# Interface mutations in a minibinder against Nonlabens 30S ribosomal protein S30

The target was the 30S ribosomal protein S30 from Nonlabens.

Target sequence: MEVVFNYQHVTGSTELEAYTKEKLQTIFDRYDWVTRADVFFRLENTSSRETGMIANIRLSAPGPRLFAEESHDTFKESVAKAVDQLKTQCEKRKASLIDHA

Starting binder sequence: DLLMESYYILGEIVKRNPSFPKKAIKYLRENYGEFFSPFFLVYENDEDRVYYIIWRISRRDPEALREVKDYLLRELREVLQ

The predicted pose of the binder on its target:
Amino acid sequence: MEVVFNYQHVTGSTELEAYTKEKLQTIFDRYDWVTRADVFFRLENTSSRETGMIANIRLSAPGPRLFAEESHDTFKESVAKAVDQLKTQCEKRKASLIDHA
Amino acid sequence: DLLMESYYILGEIVKRNPSFPKKAIKYLRENYGEFFSPFFLVYENDEDRVYYIIWRISRRDPEALREVKDYLLRELREVLQ
Repeated sequence: MEVVFNYQHVTGSTELEAYTKEKLQTIFDRYDWVTRADVFFRLENTSSRETGMIANIRLSAPGPRLFAEESHDTFKESVAKAVDQLKTQCEKRKASLIDHA
Repeated sequence: DLLMESYYILGEIVKRNPSFPKKAIKYLRENYGEFFSPFFLVYENDEDRVYYIIWRISRRDPEALREVKDYLLRELREVLQ
């Protein structure tokens, strides 16, 4: 599955990208109909370095795309929380697809 | 689930009127502007922008989401006539 990183006025790192791919792999392994993740990183406010490390993740899938956005003290935490949100959305979408209801 | 219902309705409108996302963005900015985010502009097409803003509304204000769904239903009825 494809993971694309976009940095909005922030410098990326190999470690952050590896962590993000690892977290997203848990989605790809369970929801094989997810084809791509676009990951956007941004700082929210120049005055607060303890919060405002934003991870915004868009998943490509049959039907509408899935979105989650989290802002926490580190990009890793924001990624972890955004992935949790996406897993919830994926479970709901999976139930709809499987039931064909 | 209001979010999934709103997404379905939006999809039906866009199938019939591909330019609808531009109209929806205007409506959402005028009535729900507080839900917009700097990430709005990083998406490459208006349809994704509409889905994203609706998602942000769903996370923050379920009553506003219901109002957005009602708006989408009215627009769907217009394109189906």

All structures and changes in binding described here were predicted by computation, and none was measured.

## Helices 1 and 4

Binding was examined for the binder's Leu10→Ala mutant, and the prediction was a large gain over the starting design. Neither side chain at this helix 1 position contacted the target steadily, so the effect was probably indirect. Binder Met4 and Tyr7 gained packing against target Leu66, as did binder Asp1 against target Lys92. The mutant became the parent.

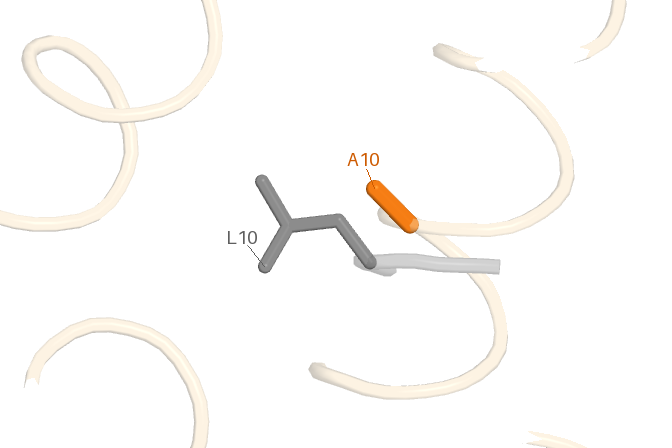
Leu10→Ala, with the old side chain gray and the new one orange; target residues, blue in close-ups, are too distant to be drawn here. Only one of the repeated predictions is pictured each time, with dashes for its possible hydrogen bonds; some don't hold up in repeat predictions, and the text doesn't count them.

In the Met4→Glu, Tyr7→Arg, Trp55→Phe mutant, the predicted interaction was greatly weakened. In the parent, Met4 and Tyr7 lay against target Leu66, while Trp55 on helix 4 hydrogen-bonded to the backbone of target Phe67. The mutant could not be placed reliably on the target, leaving the cause unresolved, and the parent was kept.

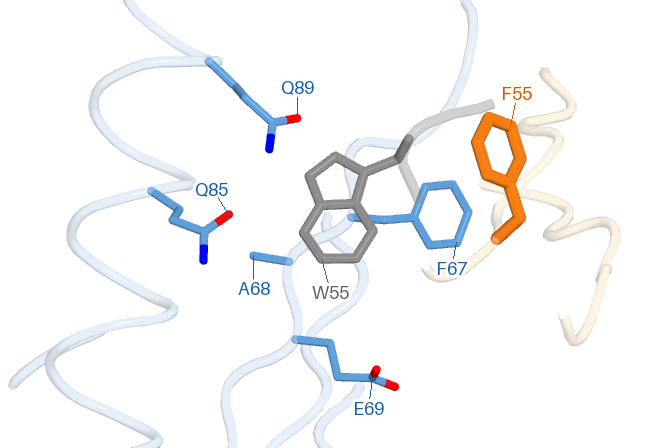
Trp55→Phe, superimposed on the parent's pose, with target Phe67, Ala68 and Glu69.

## Helices 3 and 4 against the target's strands

Introduced into the parent, Met4→Asp and Phe39→Asp produced a predicted loss in binding. Asp4 formed a salt bridge with target Arg93, and Asp39, on helix 3, with target Arg42. These apparently did not repay the lost packing of binder Met4 on target Leu66 and Lys92, and of binder Phe39 on target Phe40 and Asn56.

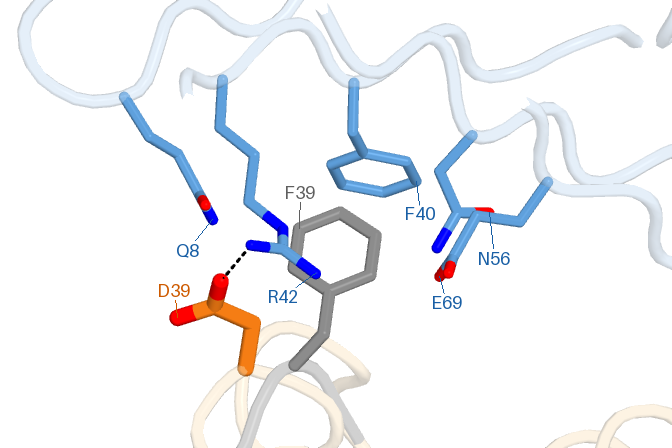
Phe39→Asp with target Phe40, Arg42 and Asn56.

For Phe39→Asn alone, the computed result was a loss in binding relative to the parent. The amide hydrogen-bonded to target Arg42 and Glu69 but no longer reached target Phe40 or Asn56, suggesting that ring packing was worth more here than the new polar contacts.

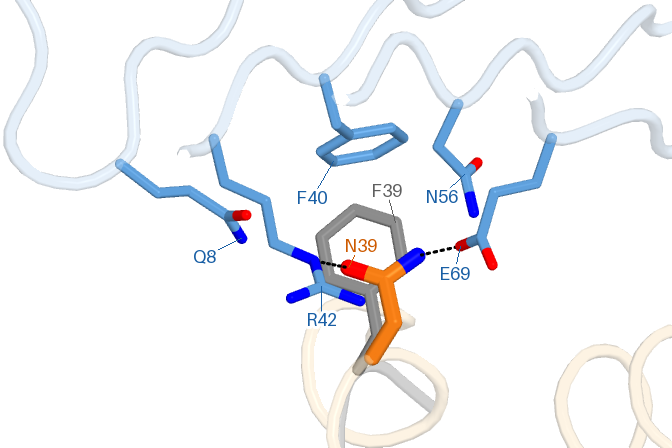
Phe39→Asn with target Phe40, Arg42, Asn56 and Glu69.

In the Met4→Asn, Val42→Ile, Asp48→Glu mutant, the modelled interaction was weakened. Ile42 rested on target Phe40 as valine had, but Asn4 only grazed target Lys92 and Arg93. On helix 4, Glu48 lacked the aspartate's salt bridges to target Arg58 and Arg65, so side-chain length may have mattered, although this mutation was not isolated.

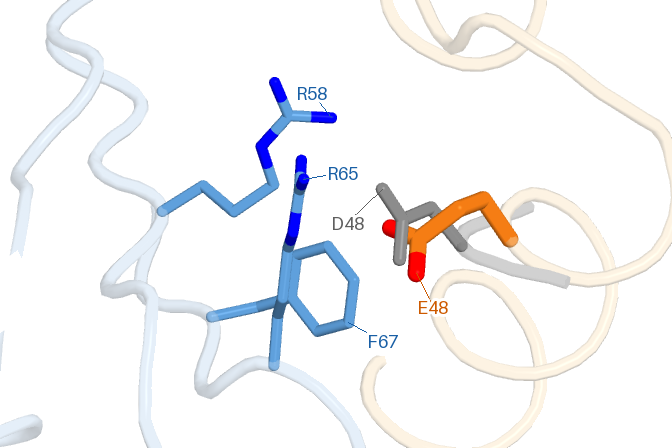
Asp48→Glu with target Arg58, Arg65 and Phe67.

On its own, Trp55→Phe produced a predicted loss in binding. The smaller ring still covered target Phe67, Ala68 and Glu69, but without the indole NH it could not hydrogen-bond to the target backbone, a plausible cost in this parent.

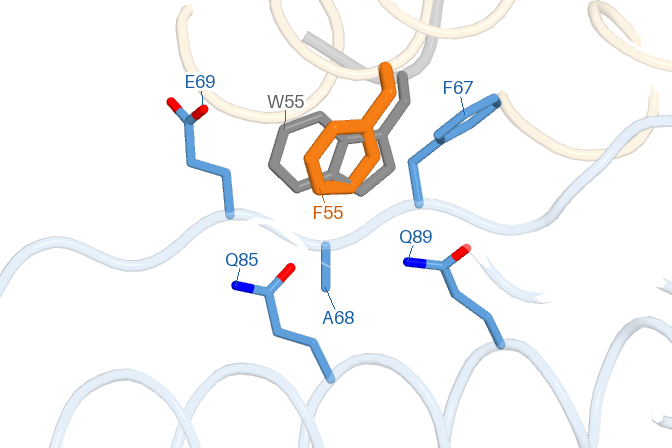
Trp55→Phe with target Phe67, Ala68 and Glu69.

The Tyr7→Ile, Val42→Lys, Tyr52→Ile mutant was examined next, and the result was a large predicted loss in binding. No dependable bound structure emerged. Possible causes included removal of the hydrogen bond from Tyr52 on helix 4 to target Glu69, loss of the Tyr7 ring beside target Pro64, and a new charge against target Phe40.

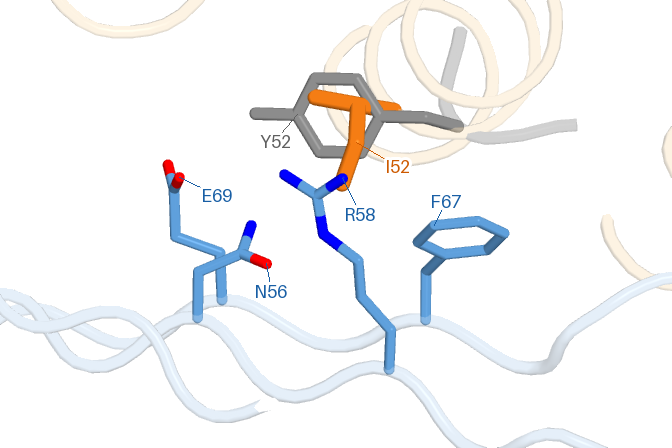
Tyr52→Ile with target Asn56, Arg58, Phe67 and Glu69.

## Contacts along the target's helix and adjoining strand

In the Met4→Glu, Tyr7→Arg mutant, the predicted interaction was greatly strengthened. Both helix 1 positions gave up packing on target Leu66. Glu4 formed a salt bridge with target Arg93 and touched target Ser96, while Arg7 stayed against target Pro64 and hydrogen-bonded to target Gln89, despite the like charge of Arg93 nearby. Polar partners seemed to suit this target helix, though neither mutation could be credited alone. The earlier mutant carrying this pair differed only by Trp55→Phe, implicating that change in its loss. Glu4 and Arg7 joined Ala10 in the parent.

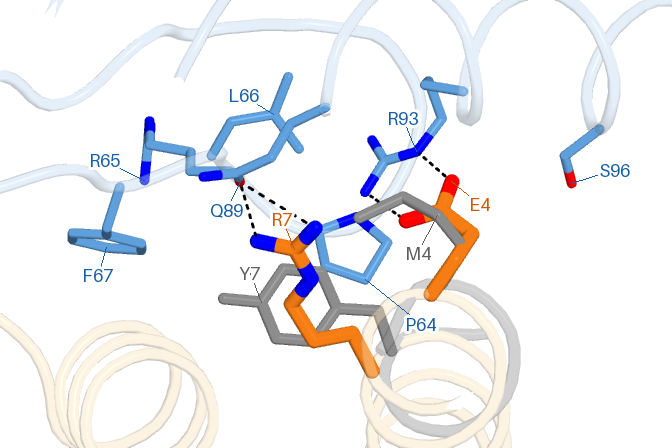
Met4→Glu and Tyr7→Arg with target Pro64, Leu66, Gln89, Arg93 and Ser96.

Introduced into this parent, Glu4→Asp, Trp55→His and Arg59→Lys produced a large loss in computed binding. Each shortened a side chain that had made a polar contact, respectively with target Arg93, the target Phe67 backbone, and target Glu70 and Gln85. The mutant's placement was too uncertain to show which mattered.

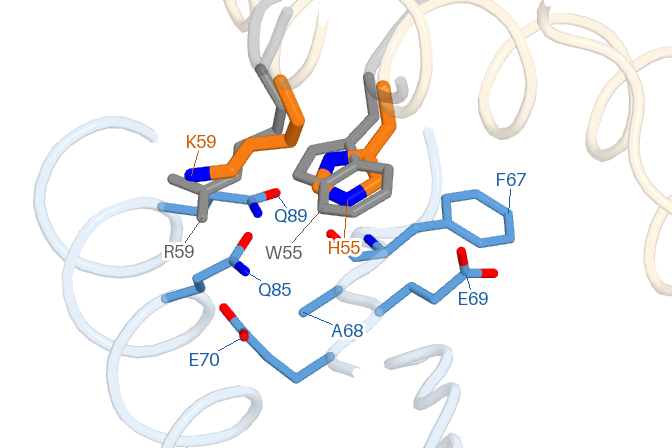
Trp55→His and Arg59→Lys with target Phe67, Glu70 and Gln85.

## The surface around target Phe40

For the Glu4→Pro, Phe39→Asn, Val42→Ile mutant, predicted binding fell far below that of the parent. Pro4 lost the salt bridge to target Arg93 and may have distorted helix 1, since binder Leu3 and Tyr8 also lost contacts. Asn39 again traded packing on target Phe40 for hydrogen bonds, while Ile42 stayed against that ring.

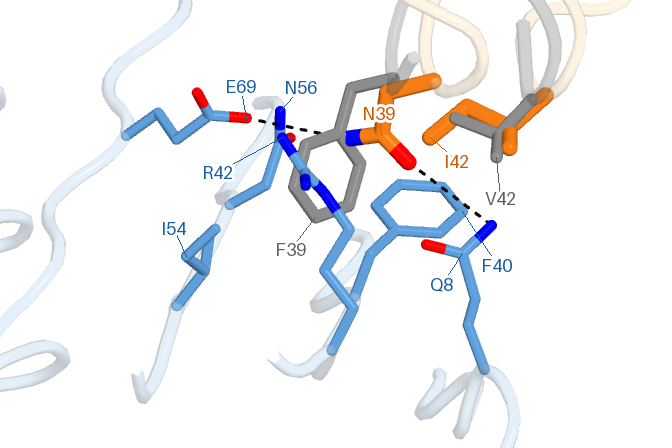
Phe39→Asn and Val42→Ile with target Phe40, Arg42 and Glu69.

In the Phe39→Arg, Asn45→Ser mutant, the modelled interaction was severely weakened. Arg39 left the patch around target Phe40, perhaps repelled by target Arg42, and merely brushed the target's Asn45. Binder Tyr43 also lost its hydrogen bond to target Asn56. The binder's own Asn45, in a loop, had only a marginal contact with target Arg65 to lose.

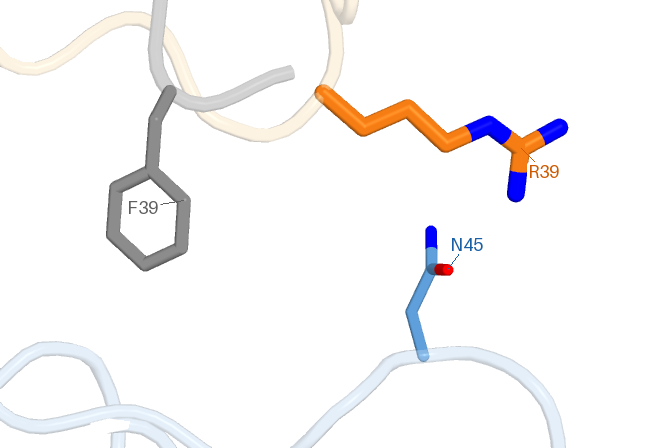
Phe39→Arg, with the parent superimposed on the mutant's pose, near target Asn45.

Placed in the parent, Phe39→His produced essentially no net change in predicted binding. The imidazole lost contact with target Ile54 and Glu69, but kept packing on target Phe40 and hydrogen-bonded to target Arg42 and Asn56. Polarity thus seemed acceptable when an aromatic ring remained. The parent retained Phe39.

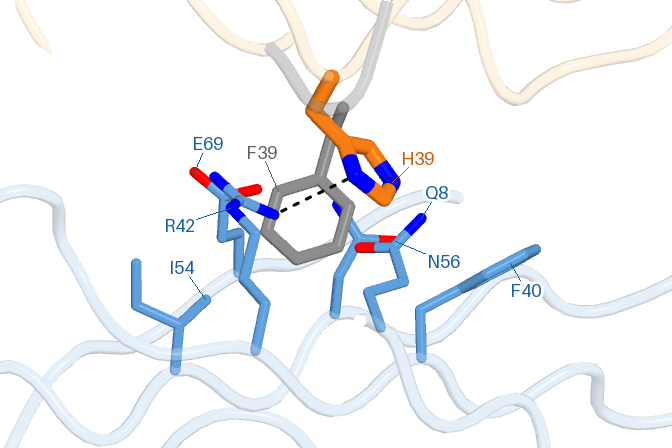
Phe39→His with target Phe40, Arg42, Ile54 and Asn56.

## The target's arginines and the surface around Phe67

Binding was examined for Glu4→Arg, and the prediction was a large loss. No reliable complex was obtained, but the reversal removed the acidic partner of target Arg93 and probably introduced repulsion from that residue and target Lys92.

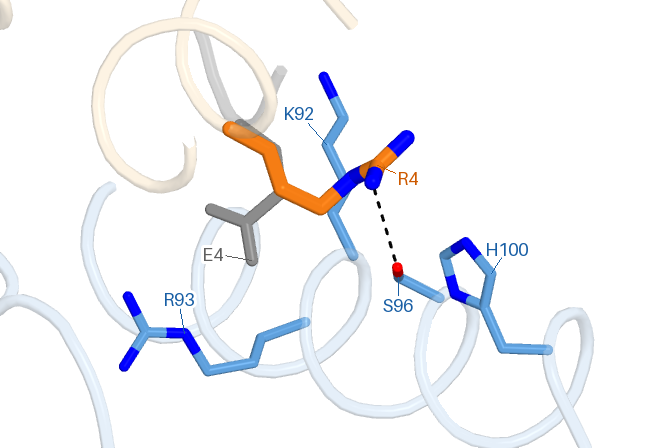
Glu4→Arg with target Lys92, Arg93, Ser96 and His100.

In the Glu44→Asp mutant, the predicted interaction was preserved. The shorter loop residue scarcely reached target Arg58, so the glutamate's salt bridge to it appeared dispensable. Glu44 remained in the parent.

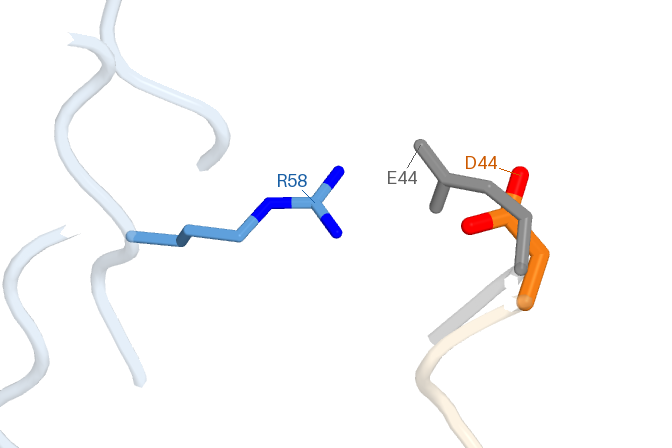
Glu44→Asp with target Arg58.

Introducing Asp48→Tyr produced a large loss in expected binding. The aspartate had paired with target Arg58 and Arg65 while resting against target Phe67. A bulky neutral ring presumably could not fill that role, although the mutant's position on the target was unresolved.

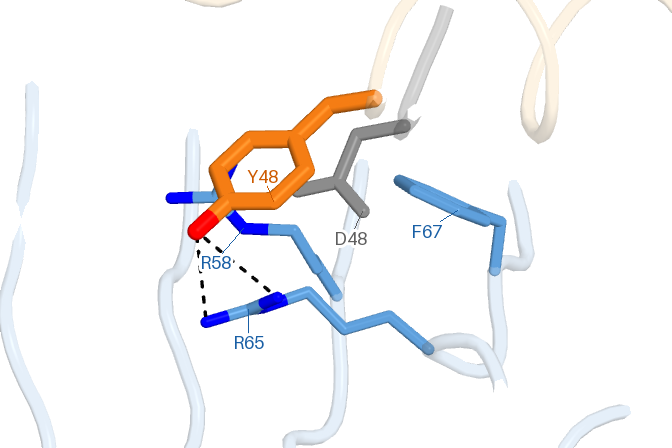
Asp48→Tyr with target Arg58, Arg65 and Phe67.

For Glu4→Trp, Pro38→Asp and Trp55→Lys together, the result was a large drop in computed binding. The mutations removed the acid facing target Arg93, the helix 3 proline against target Arg42, and the ring covering target Phe67. Without a trustworthy bound structure, the contacts could not explain the loss further.

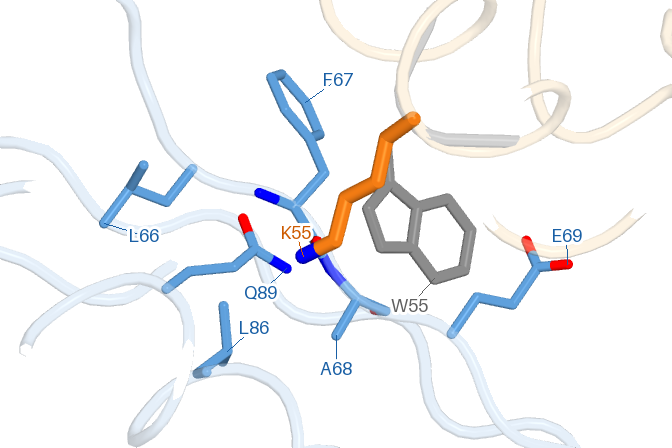
Trp55→Lys, superimposed on the parent's pose, with target Phe67, Ala68 and Glu69.

In the Glu44→Lys mutant, the modelled interaction was much weakened. Lysine lost the salt bridge to target Arg58 and found no stable partner. Because aspartate had given up that bridge without evident cost, repulsion from this basic surface was the likelier explanation.

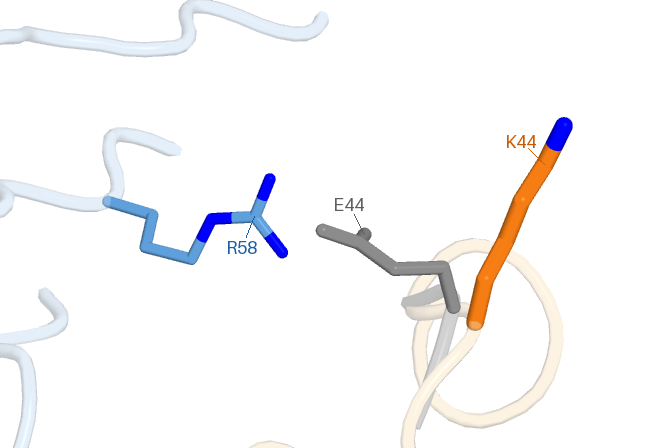
Glu44→Lys with target Arg58.

Introduced into the parent, Val42→Ser, Tyr43→Leu and Trp55→Phe produced a predicted gain in binding. Ser42 stayed against target Phe40. In the adjoining loop, Leu43 kept the tyrosine's packing on target Phe67 but lost its other contacts, including the hydrogen bond to target Asn56. Phe55 gave up the backbone hydrogen bond and newly reached target Gln85. Binder Phe39 exchanged target Arg42 and Ile54 for target Phe67, and binder Arg60 gained a salt bridge to target Glu69. Since Trp55→Phe had been unfavorable without them, Ser42, Leu43 or both may have let the interface resettle around the smaller ring. All three mutations were kept.

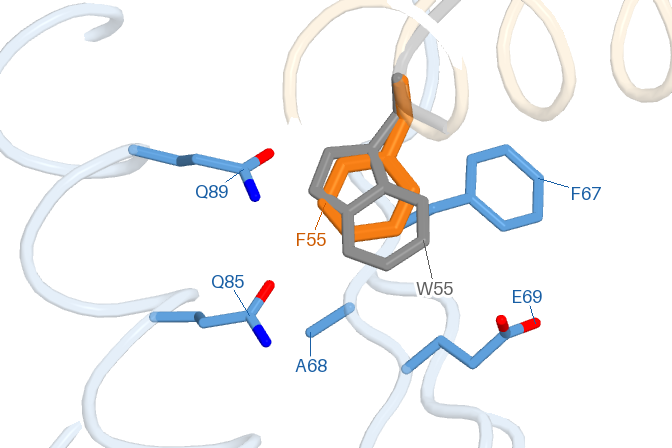
Trp55→Phe with target Phe67, Ala68, Glu69 and Gln85.

## The whole interface

The best design carried Met4→Glu, Tyr7→Arg, Leu10→Ala, Val42→Ser, Tyr43→Leu and Trp55→Phe. It was predicted to bind far better than the starting design, and its interface was modelled with confidence.

Final binder sequence: DLLEESRYIAGEIVKRNPSFPKKAIKYLRENYGEFFSPFFLSLENDEDRVYYIIFRISRRDPEALREVKDYLLRELREVLQ

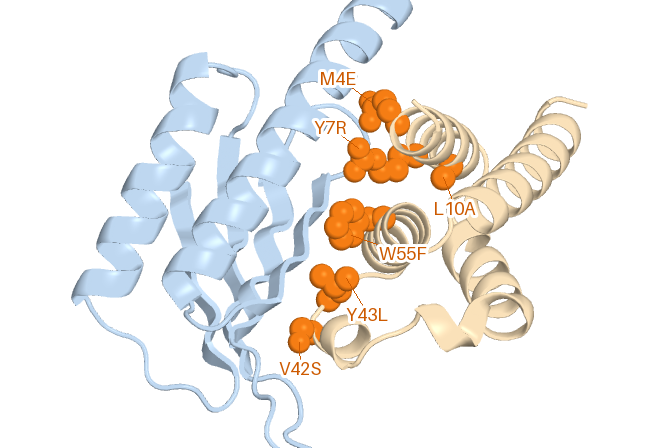
The final complex, with the target pale blue, the binder pale orange and side chains that differ from the start as orange spheres.

The predictions favored an aromatic center flanked by complementary charges. Binder position 39 did best with a ring, phenylalanine or histidine, against target Phe40. Binder Tyr51, Tyr52 and an aromatic residue at 55 covered target Phe67, with tryptophan preferred beside binder Val42 and Tyr43, and phenylalanine succeeding only alongside Ser42 and Leu43.

Around this center, the predictions favored binder Asp48 against target Arg58 and Arg65, the binder pair Glu4 and Arg7 against target Arg93 and Gln89, and alanine over leucine at the noncontacting position 10. Binder Arg56, Arg59 and Arg60 met target Glu69 and Glu70, though none was tested alone. The predictions disfavored positive charge at binder positions 4 and 44, a bulky neutral residue at 48, and nonaromatic polar residues at 39, even where these made new hydrogen bonds or salt bridges.